Mutational analysis of a nanobody against a fungal ketoreductase domain

The surface covered by the nanobody comprises one face of a helix, the loop that follows it, a neighbouring strand and part of a second helix. It belongs to a ketoreductase (KR) domain-containing protein from Fusarium oxysporum and mixes small or apolar side chains with charged ones. All structures and effects on binding described here come from computational prediction, not from laboratory measurement.

Target sequence: MSSYVISGVSRGIGFELLRQLSENPANSVFGLVRNKAAVETKVAAEIGRSNIYIIQADTTDPDALKKAAQVVSEKTNGTLDYIIA

Starting nanobody sequence: EVQLVESGGGQVETGGSLRLSCQASGSLSSLSLVAWFRQRPGKEREFVATINIDDGDLTYGSSVKGRFTISRDNAKSTVYLQMNSLKPEDTAVYYCYAKEELDTSWGQGTQVTVSS

Computed backbone of the complex, before any changes:
């Protein structure tokens, strides 16, 4: 089981990483985005997997990143294997 | 964890209509997104329609756009899929899908059969 946190997943390379890494159901794939609603809709429509977790976070805001890390920690029982900026 | 129960499936002739219901175990306001997927015989599960609970935005799969309408009734904690102009290709098990915070839930599915 591996856990991944990816920033900038609304489109492009970040979105493709969500798609490819989530192909293995043992992976937990977290995406950080500014607009959670739009990205959750896109992920459901284009990928539709249960191991993808979208977290709203302004990556320029240290408090938002701290809260996102806390959410990831709780979901993974404190385990995070990879961070992709 | 939200539980989802689909209903309204059945058999209908080509050109007919059906309305599917997905009742959630809690308030719809606790969800971020509700969607319908379907699995046609011998095919992978595919996206049908979604409603984003936070902003009300609707999205449809290209094969159903213009024929299917997703909607909700907050008082009944229910999301609907109105299916019009049904074709044999719409024959599938239809699944309700919801996101609550980080968690994803699926219903058990309801069969729709469109006869020619």
């Amino acid at each position: 089981m591996s856990s991944y946190v990816i920033s900038g997943v609304s489109r492009g390379i970040g979105f493709e990483l969500l798609r490819q890494l989530s192909e293995n159901p043992a992976n937990s794939v977290f995406g950080l985005v500014r607009n959670k609603a739009a990205v959750e809709t896109k992920v459901a429509a284009e990928i539709g997997r249960s191991n993808i977790y979208i977290i709203q976070a302004d990556t320029t805001d240290p408090d938002a990143l701290k809260k996102a890390a806390q959410v990831v920690s709780e979901k993974t029982n404190g385990t995070l294997d990879y961070i992709i900026a | 964890e939200v539980q989802l129960v689909e209903s309204g499936g059945g058999q209908v002739e080509t050109g007919g209509s059906l309305r599917l219901s997905c009742q959630a175990s809690g308030s719809l306001s606790s969800l971020s997104l509700v969607a319908w997927f379907r699995q046609r015989p011998g095919k992978e599960r595919e996206f049908v329609a979604t409603i984003n609970i936070d902003d009300g935005d609707l999205t449809y799969g290209s094969s159903v756009k213009g024929r299917f309408t997703i909607s909700r009734d907050n008082a009944k904690s229910t999301v609907y899929l109105q299916m019009n102009s049904l074709k044999p290709e719409d024959t599938a098990v239809y699944y309700c899908y919801a996101k609550e915070e980080l968690d994803t839930s699926w219903g058990q599915g309801t069969q729709v059969t469109v006869s020619s």

Residues are numbered sequentially along each chain, without an antibody numbering scheme. Each step introduces a mutation into the reference, the best design so far, and compares the variant with it.

Step 1. Mutating Leu102 to Gly in CDR3 reduces predicted binding. The leucine rests against the target's Tyr53, Val71 and Lys75, spanning the strand and second helix, whereas the variant cannot be placed with confidence. Glycine offers no side chain to cover this largely apolar patch and may also loosen the loop.

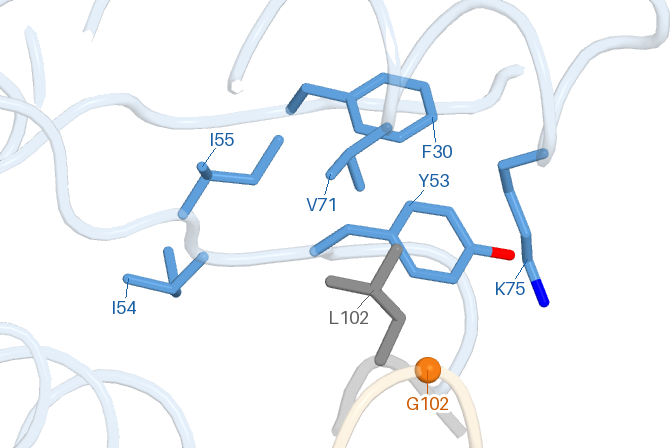
Leu102 to Gly, overlaid on the reference pose near Tyr53, Val71 and Lys75, with the old side chain gray, the new residue orange and target residues blue. The close-ups each come from a single predicted structure, whose polar contacts are dashed; a bond that most other predictions lack is treated as absent in the text.

Step 2. For the Leu102 to Tyr variant, predicted affinity falls relative to the reference. Tyrosine supplies ample surface, yet no reliable binding arrangement emerges. The patch may suit a branched aliphatic group better than a broad, flat ring.

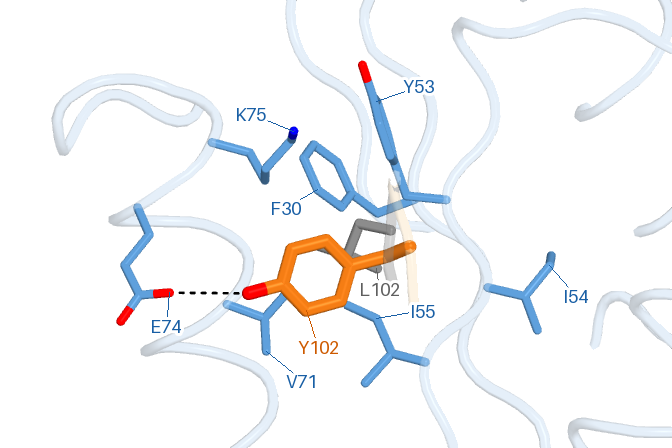
Leu102 to Tyr, shown with the target's Tyr53, Val71 and Lys75.

Step 3. The Leu102 to Asp mutant looks like a setback in the model, and its placement is again uncertain. Although the target's Lys75 could offer a complementary charge, a carboxylate is costly to bury beside Tyr53 and Val71. Taken together, these substitutions suggest that position 102 needs both apolar character and a suitable shape.

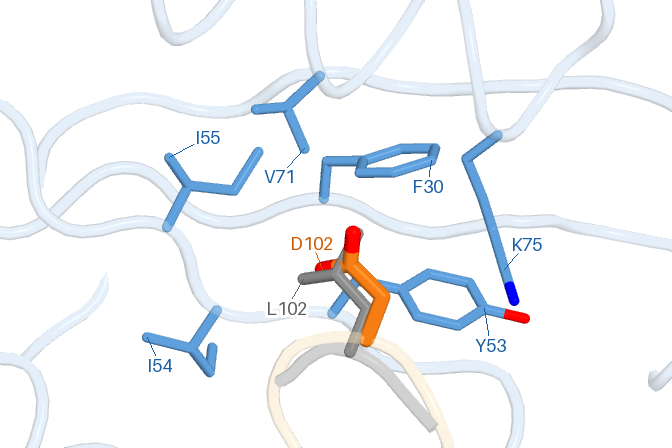
Leu102 to Asp, overlaid on the reference pose near the target's Tyr53, Val71 and Lys75.

Step 4. With Tyr97 mutated to Met at the base of CDR3, predicted affinity is sharply up. The tyrosine only grazes the target's Ala44 and Arg49, and the methionine grazes Ala44 alone. These contacts do not explain so large a gain, though a slimmer, flexible side chain might let the surfaces settle together. The Met97 design becomes the reference.

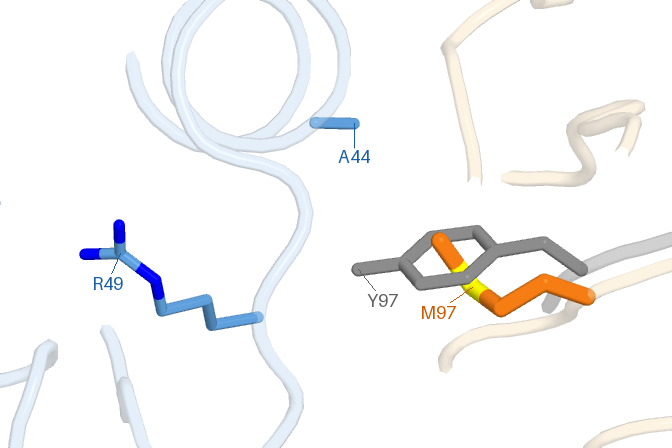
Tyr97 to Met, shown with the target's Ala44 and Arg49.

Step 5. The binder bearing Lys99 to Arg in CDR3 is predicted to engage the target far less tightly than the reference. Arginine keeps the lysine's hydrogen bond to the backbone of the target's Ile52 and adds a salt bridge with Glu40. The contacts alone would suggest a gain, so the cost may lie in accommodating the bulkier guanidinium group.

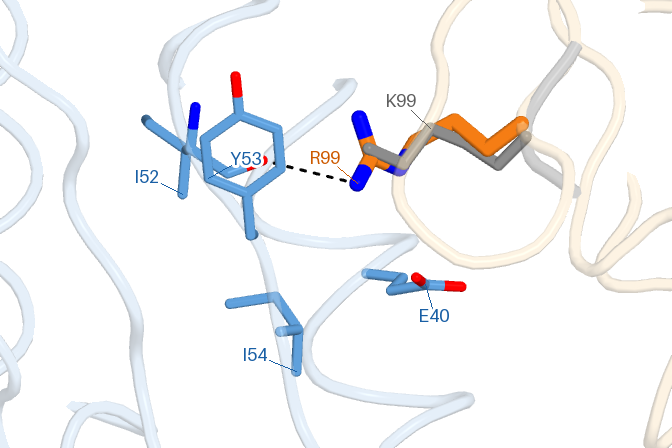
Lys99 to Arg, shown with the target's Glu40 and Ile52.

Step 6. Changing Asp54 to Gln in CDR2 weakens modelled binding. The aspartate brushes the target's Ala37, while the glutamine finds no lasting partner. The binder's Leu33 also loses its packing on Thr41, and Asn52 its packing on Ala37, suggesting that this peripheral residue helps position its neighbours against the helix.

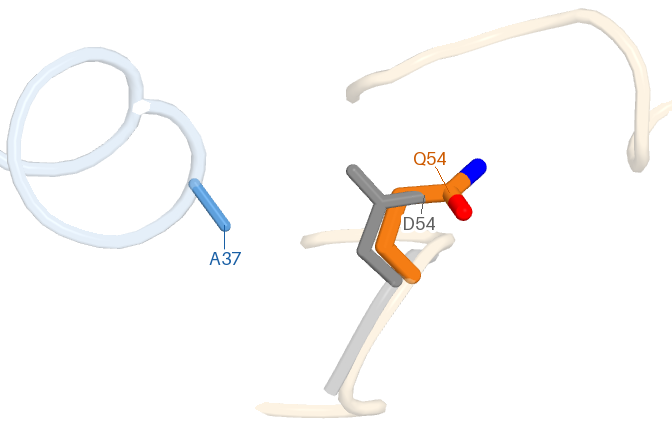
Asp54 to Gln, shown with the target's Ala37.

Step 7. For the Asp103 to Arg variant in CDR3, predicted affinity falls steeply. The aspartate forms a salt bridge with the target's Lys75, and with arginine the model settles on no dependable arrangement. Reversing the charge presumably turns attraction into repulsion.

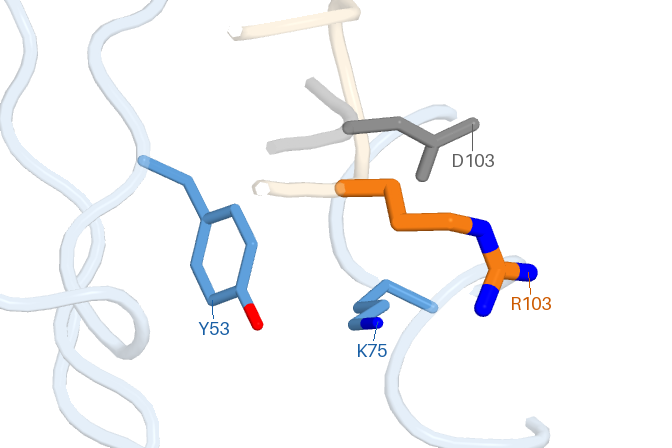
Asp103 to Arg, shown with the target's Tyr53 and Lys75.

Step 8. The Asp103 to Thr mutant appears to be a weaker binder in the prediction. The salt bridge gives way to a glancing contact with the target's Lys75. The binder's Leu102 gains a backbone-mediated hydrogen bond to that lysine but leaves Tyr53, a rearrangement that apparently cannot compensate for the missing charge.

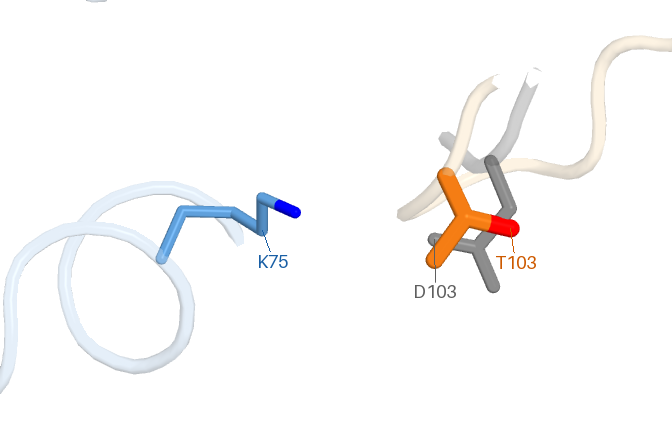
Asp103 to Thr, shown with the target's Lys75.

Step 9. With Ser32 mutated to Arg in CDR1, computed affinity is down. Serine hydrogen-bonds to the target's Glu40, which arginine hardly reaches despite its opposite charge. The binder's Glu101 gains a backbone-mediated hydrogen bond to Lys36, but Leu33 loses its packing on Thr41 and Asn52 its packing on Ala37. The long side chain may disturb the fit along the helix.

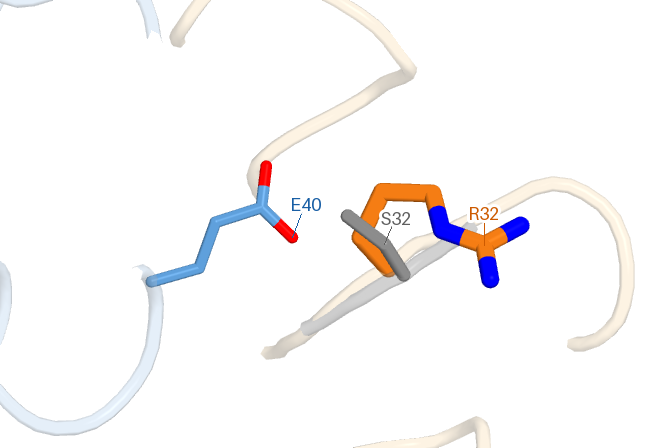
Ser32 to Arg, shown with the target's Glu40.

Step 10. The binder carrying Leu33 to Phe in CDR1 is expected to hold the target much less tightly than the reference. Leucine lies against the target's Glu40, Thr41 and Ala44, on successive turns of the helix, while the variant has no trustworthy placement. Phenylalanine is also hydrophobic, so its larger, rigid shape is the likely difficulty.

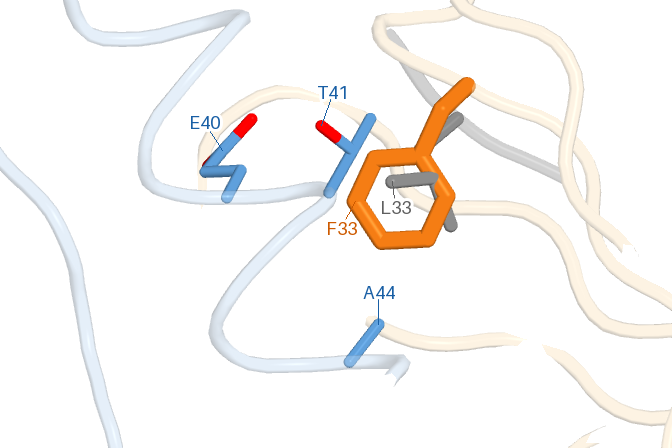
Leu33 to Phe, shown with the target's Glu40, Thr41 and Ala44.

Step 11. Replacing Asn52 with Asp in CDR2 greatly reduces predicted binding. Asparagine packs against the target's Ala37 and hydrogen-bonds to its backbone and to Thr41; the variant's position remains unresolved. Aspartate has almost the same shape, which points to the lost amide donor or the added charge as the cause.

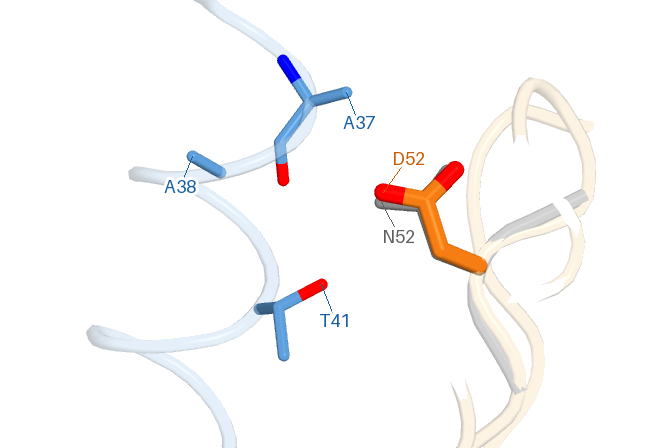
Asn52 to Asp, overlaid on the reference pose near the target's Ala37, Ala38 and Thr41.

Step 12. For the Leu33 to Gln variant, modelled affinity drops far below that of the reference. No credible arrangement replaces the leucine's packing on the target's Glu40, Thr41 and Ala44. Glutamine is comparable in size, but its polar amide probably suits this close contact poorly.

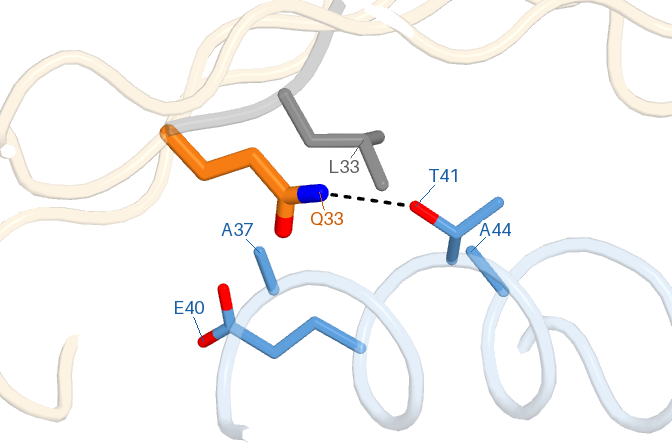
Leu33 to Gln, shown with the target's Ala37, Glu40, Thr41 and Ala44.

Step 13. The Asp103 to Asn mutant looks like a loss in predicted binding. It still reaches the target's Lys75, but through a neutral hydrogen bond instead of a salt bridge. Because shape is nearly conserved, this comparison argues that the negative charge itself matters, in agreement with the threonine and arginine variants.

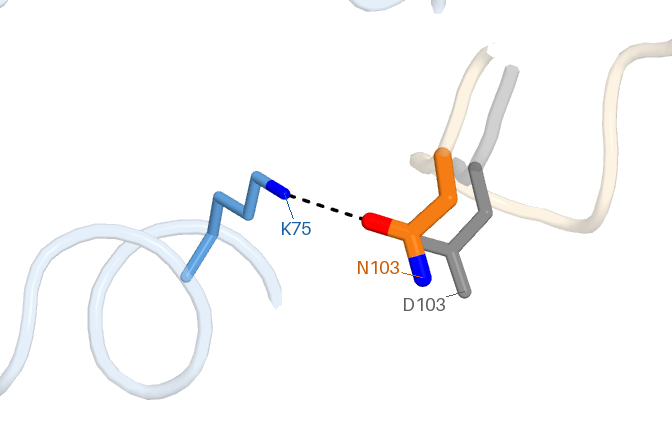
Asp103 to Asn, shown with the target's Lys75.

Step 14. With Leu33 mutated to Arg, predicted affinity is down by a wide margin. Arginine could in principle pair with the target's Glu40, yet the model cannot position the variant reliably. As the phenylalanine and glutamine results also imply, the site beside Thr41 and Ala44 seems to require a compact aliphatic group.

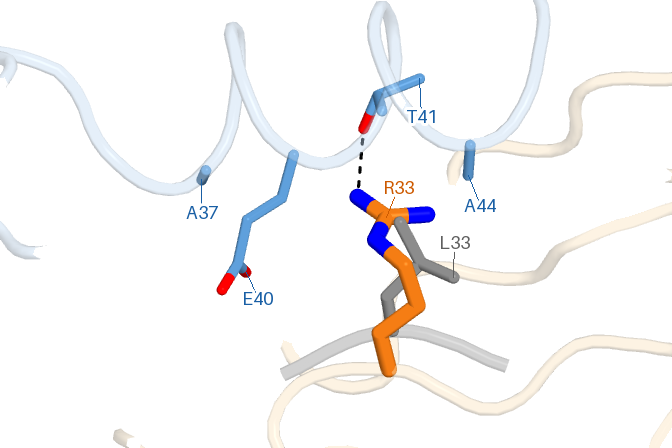
Leu33 to Arg, shown with the target's Glu40, Thr41 and Ala44.

Step 15. The binder bearing Ser32 to Asn is predicted to engage the target more tightly than the reference. The hydrogen bond to the target's Glu40 disappears, leaving only a light touch on Lys36, so direct contacts do not account for the gain. That bond seems dispensable, and a short polar residue may support CDR1 better than the long arginine does. The design with Asn32 and Met97 becomes the reference.

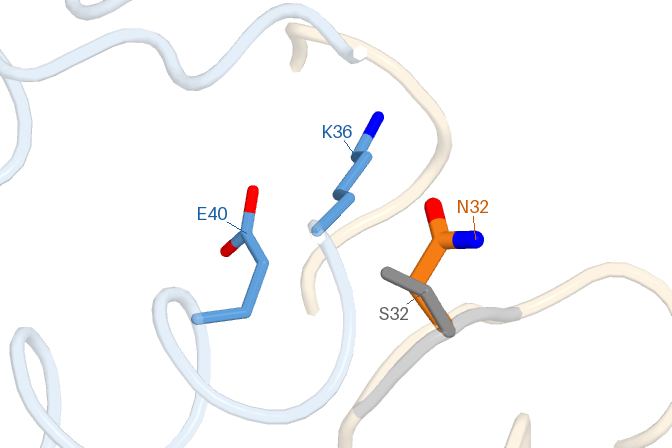
Ser32 to Asn, shown with the target's Lys36 and Glu40.

Step 16. Introducing Lys99 to Arg into this new reference reduces computed binding. Arginine again retains the bond to the target's Ile52 backbone and pairs with Glu40, while the binder's Glu101 gains a backbone-mediated hydrogen bond to Lys36. However, Leu33 loses its packing on Thr41 and Ala44, and Asp55 in CDR2 leaves Ala37. Here the added polar contacts appear to come at the expense of the fit against the helix.

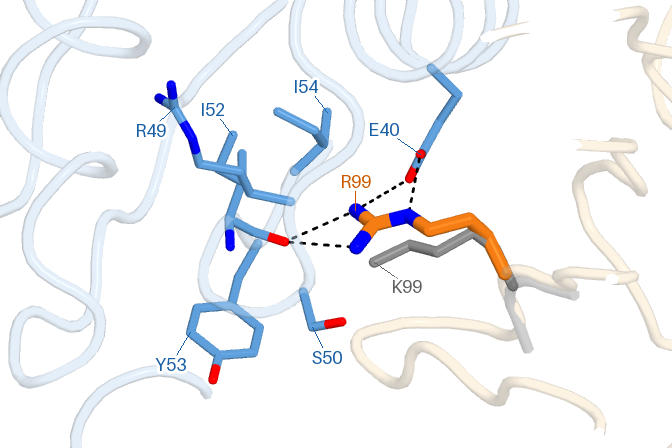
Lys99 to Arg, shown with the target's Glu40, Ser50 and Ile52.

Step 17. For the Thr104 to Val variant in CDR3, predicted affinity falls. Both side chains rest on the target's Ser50, and the binder's Lys99 gains packing and a salt bridge with Glu40. The contacts leave the decline unexplained, although the threonine hydroxyl may be better suited to this polar loop than a methyl group.

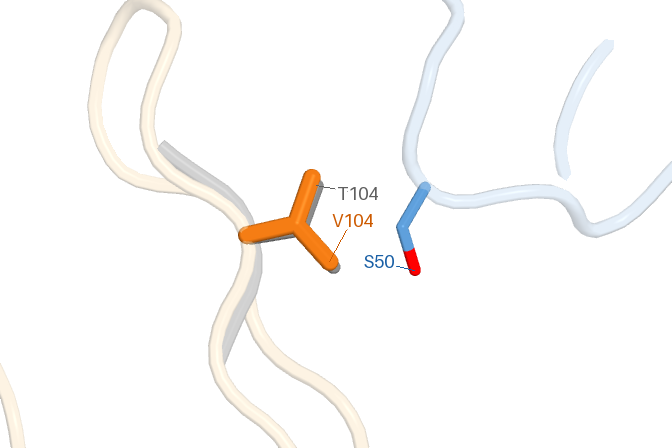
Thr104 to Val, shown with the target's Ser50.

Step 18. The Leu31 to Phe mutant in CDR1 looks like a major setback in the model. Neither residue makes sustained contact with the target, so the effect is probably transmitted through the loop. The binder's Asn32 gains a hydrogen bond to Glu40 and Lys99 packs against that same residue, but Leu33 leaves Thr41, the framework residue Phe47 leaves Ala44, and Asp55 leaves Ala37.

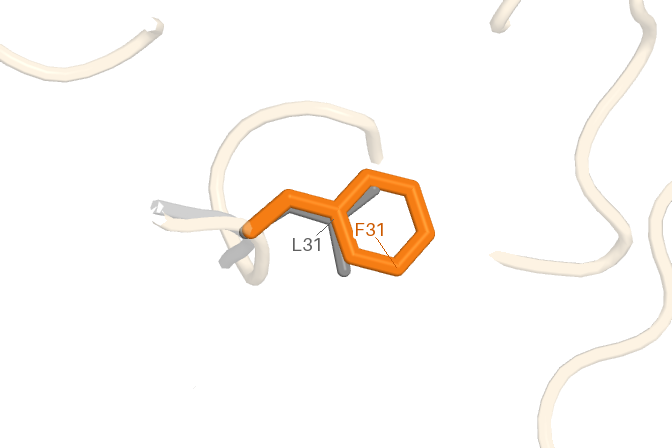
Leu31 to Phe, with no target residue near enough to be drawn.

Step 19. With Asn52 mutated to Tyr, predicted affinity is sharply down. The asparagine's bonds to the target's Ala37 backbone and Thr41 give way to an uncertain placement. The ring is probably too large for this site and, like aspartate, cannot reproduce the amide's hydrogen bonding.

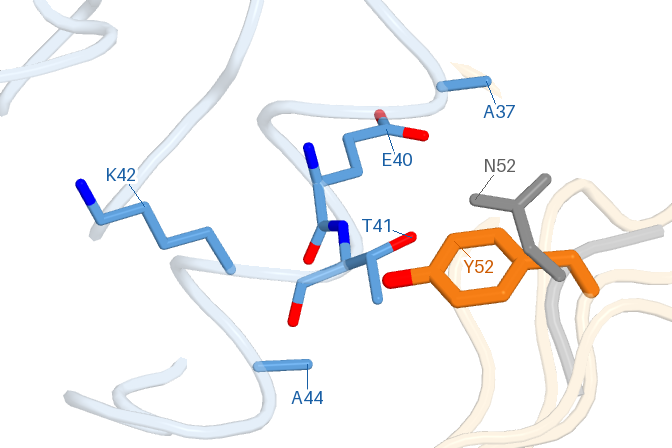
Asn52 to Tyr, shown with the target's Ala37, Thr41 and Ala44.

The best design overall carries Tyr97 to Met and Ser32 to Asn. Its predicted binding is far better than that of the starting nanobody, although the modelled interface is only moderately certain.

Final nanobody sequence: EVQLVESGGGQVETGGSLRLSCQASGSLSSLNLVAWFRQRPGKEREFVATINIDDGDLTYGSSVKGRFTISRDNAKSTVYLQMNSLKPEDTAVYYCMAKEELDTSWGQGTQVTVSS

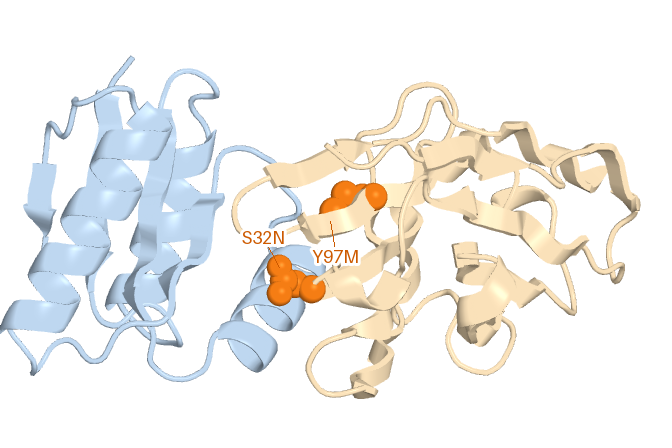
The final complex, with the target pale blue, the binder pale orange and the side chains of Asn32 and Met97 as orange spheres.

The predictions favor a binder that fits closely along the target's helix from Ala37 to Ala45, with a compact aliphatic Leu33 over Thr41 and Ala44 and the neutral amide of Asn52 bonded to Ala37 and Thr41. In CDR3 they favor Lys99 at the Ile52 backbone, Leu102 on Tyr53 and Val71, a negative charge at position 103 facing Lys75, and Thr104 beside Ser50. The binder's framework residues Phe37, Arg45, Phe47 and Trp106 complete the interface around the target's Ala44, Ala45, Gly48 and Ser50, though none is varied here.

At the margins, the predictions prefer a flexible Met97 and a short, polar Asn32, with Leu31 and Asp54 retained. They disfavor aromatic rings at binder positions 31, 33, 52 and 102, polar replacements for the interface leucines, and loss of the charge at position 103. New contacts with the target's Glu40 bring no predicted benefit in these variants, so preserving the packing along the helix appears to be the better priority.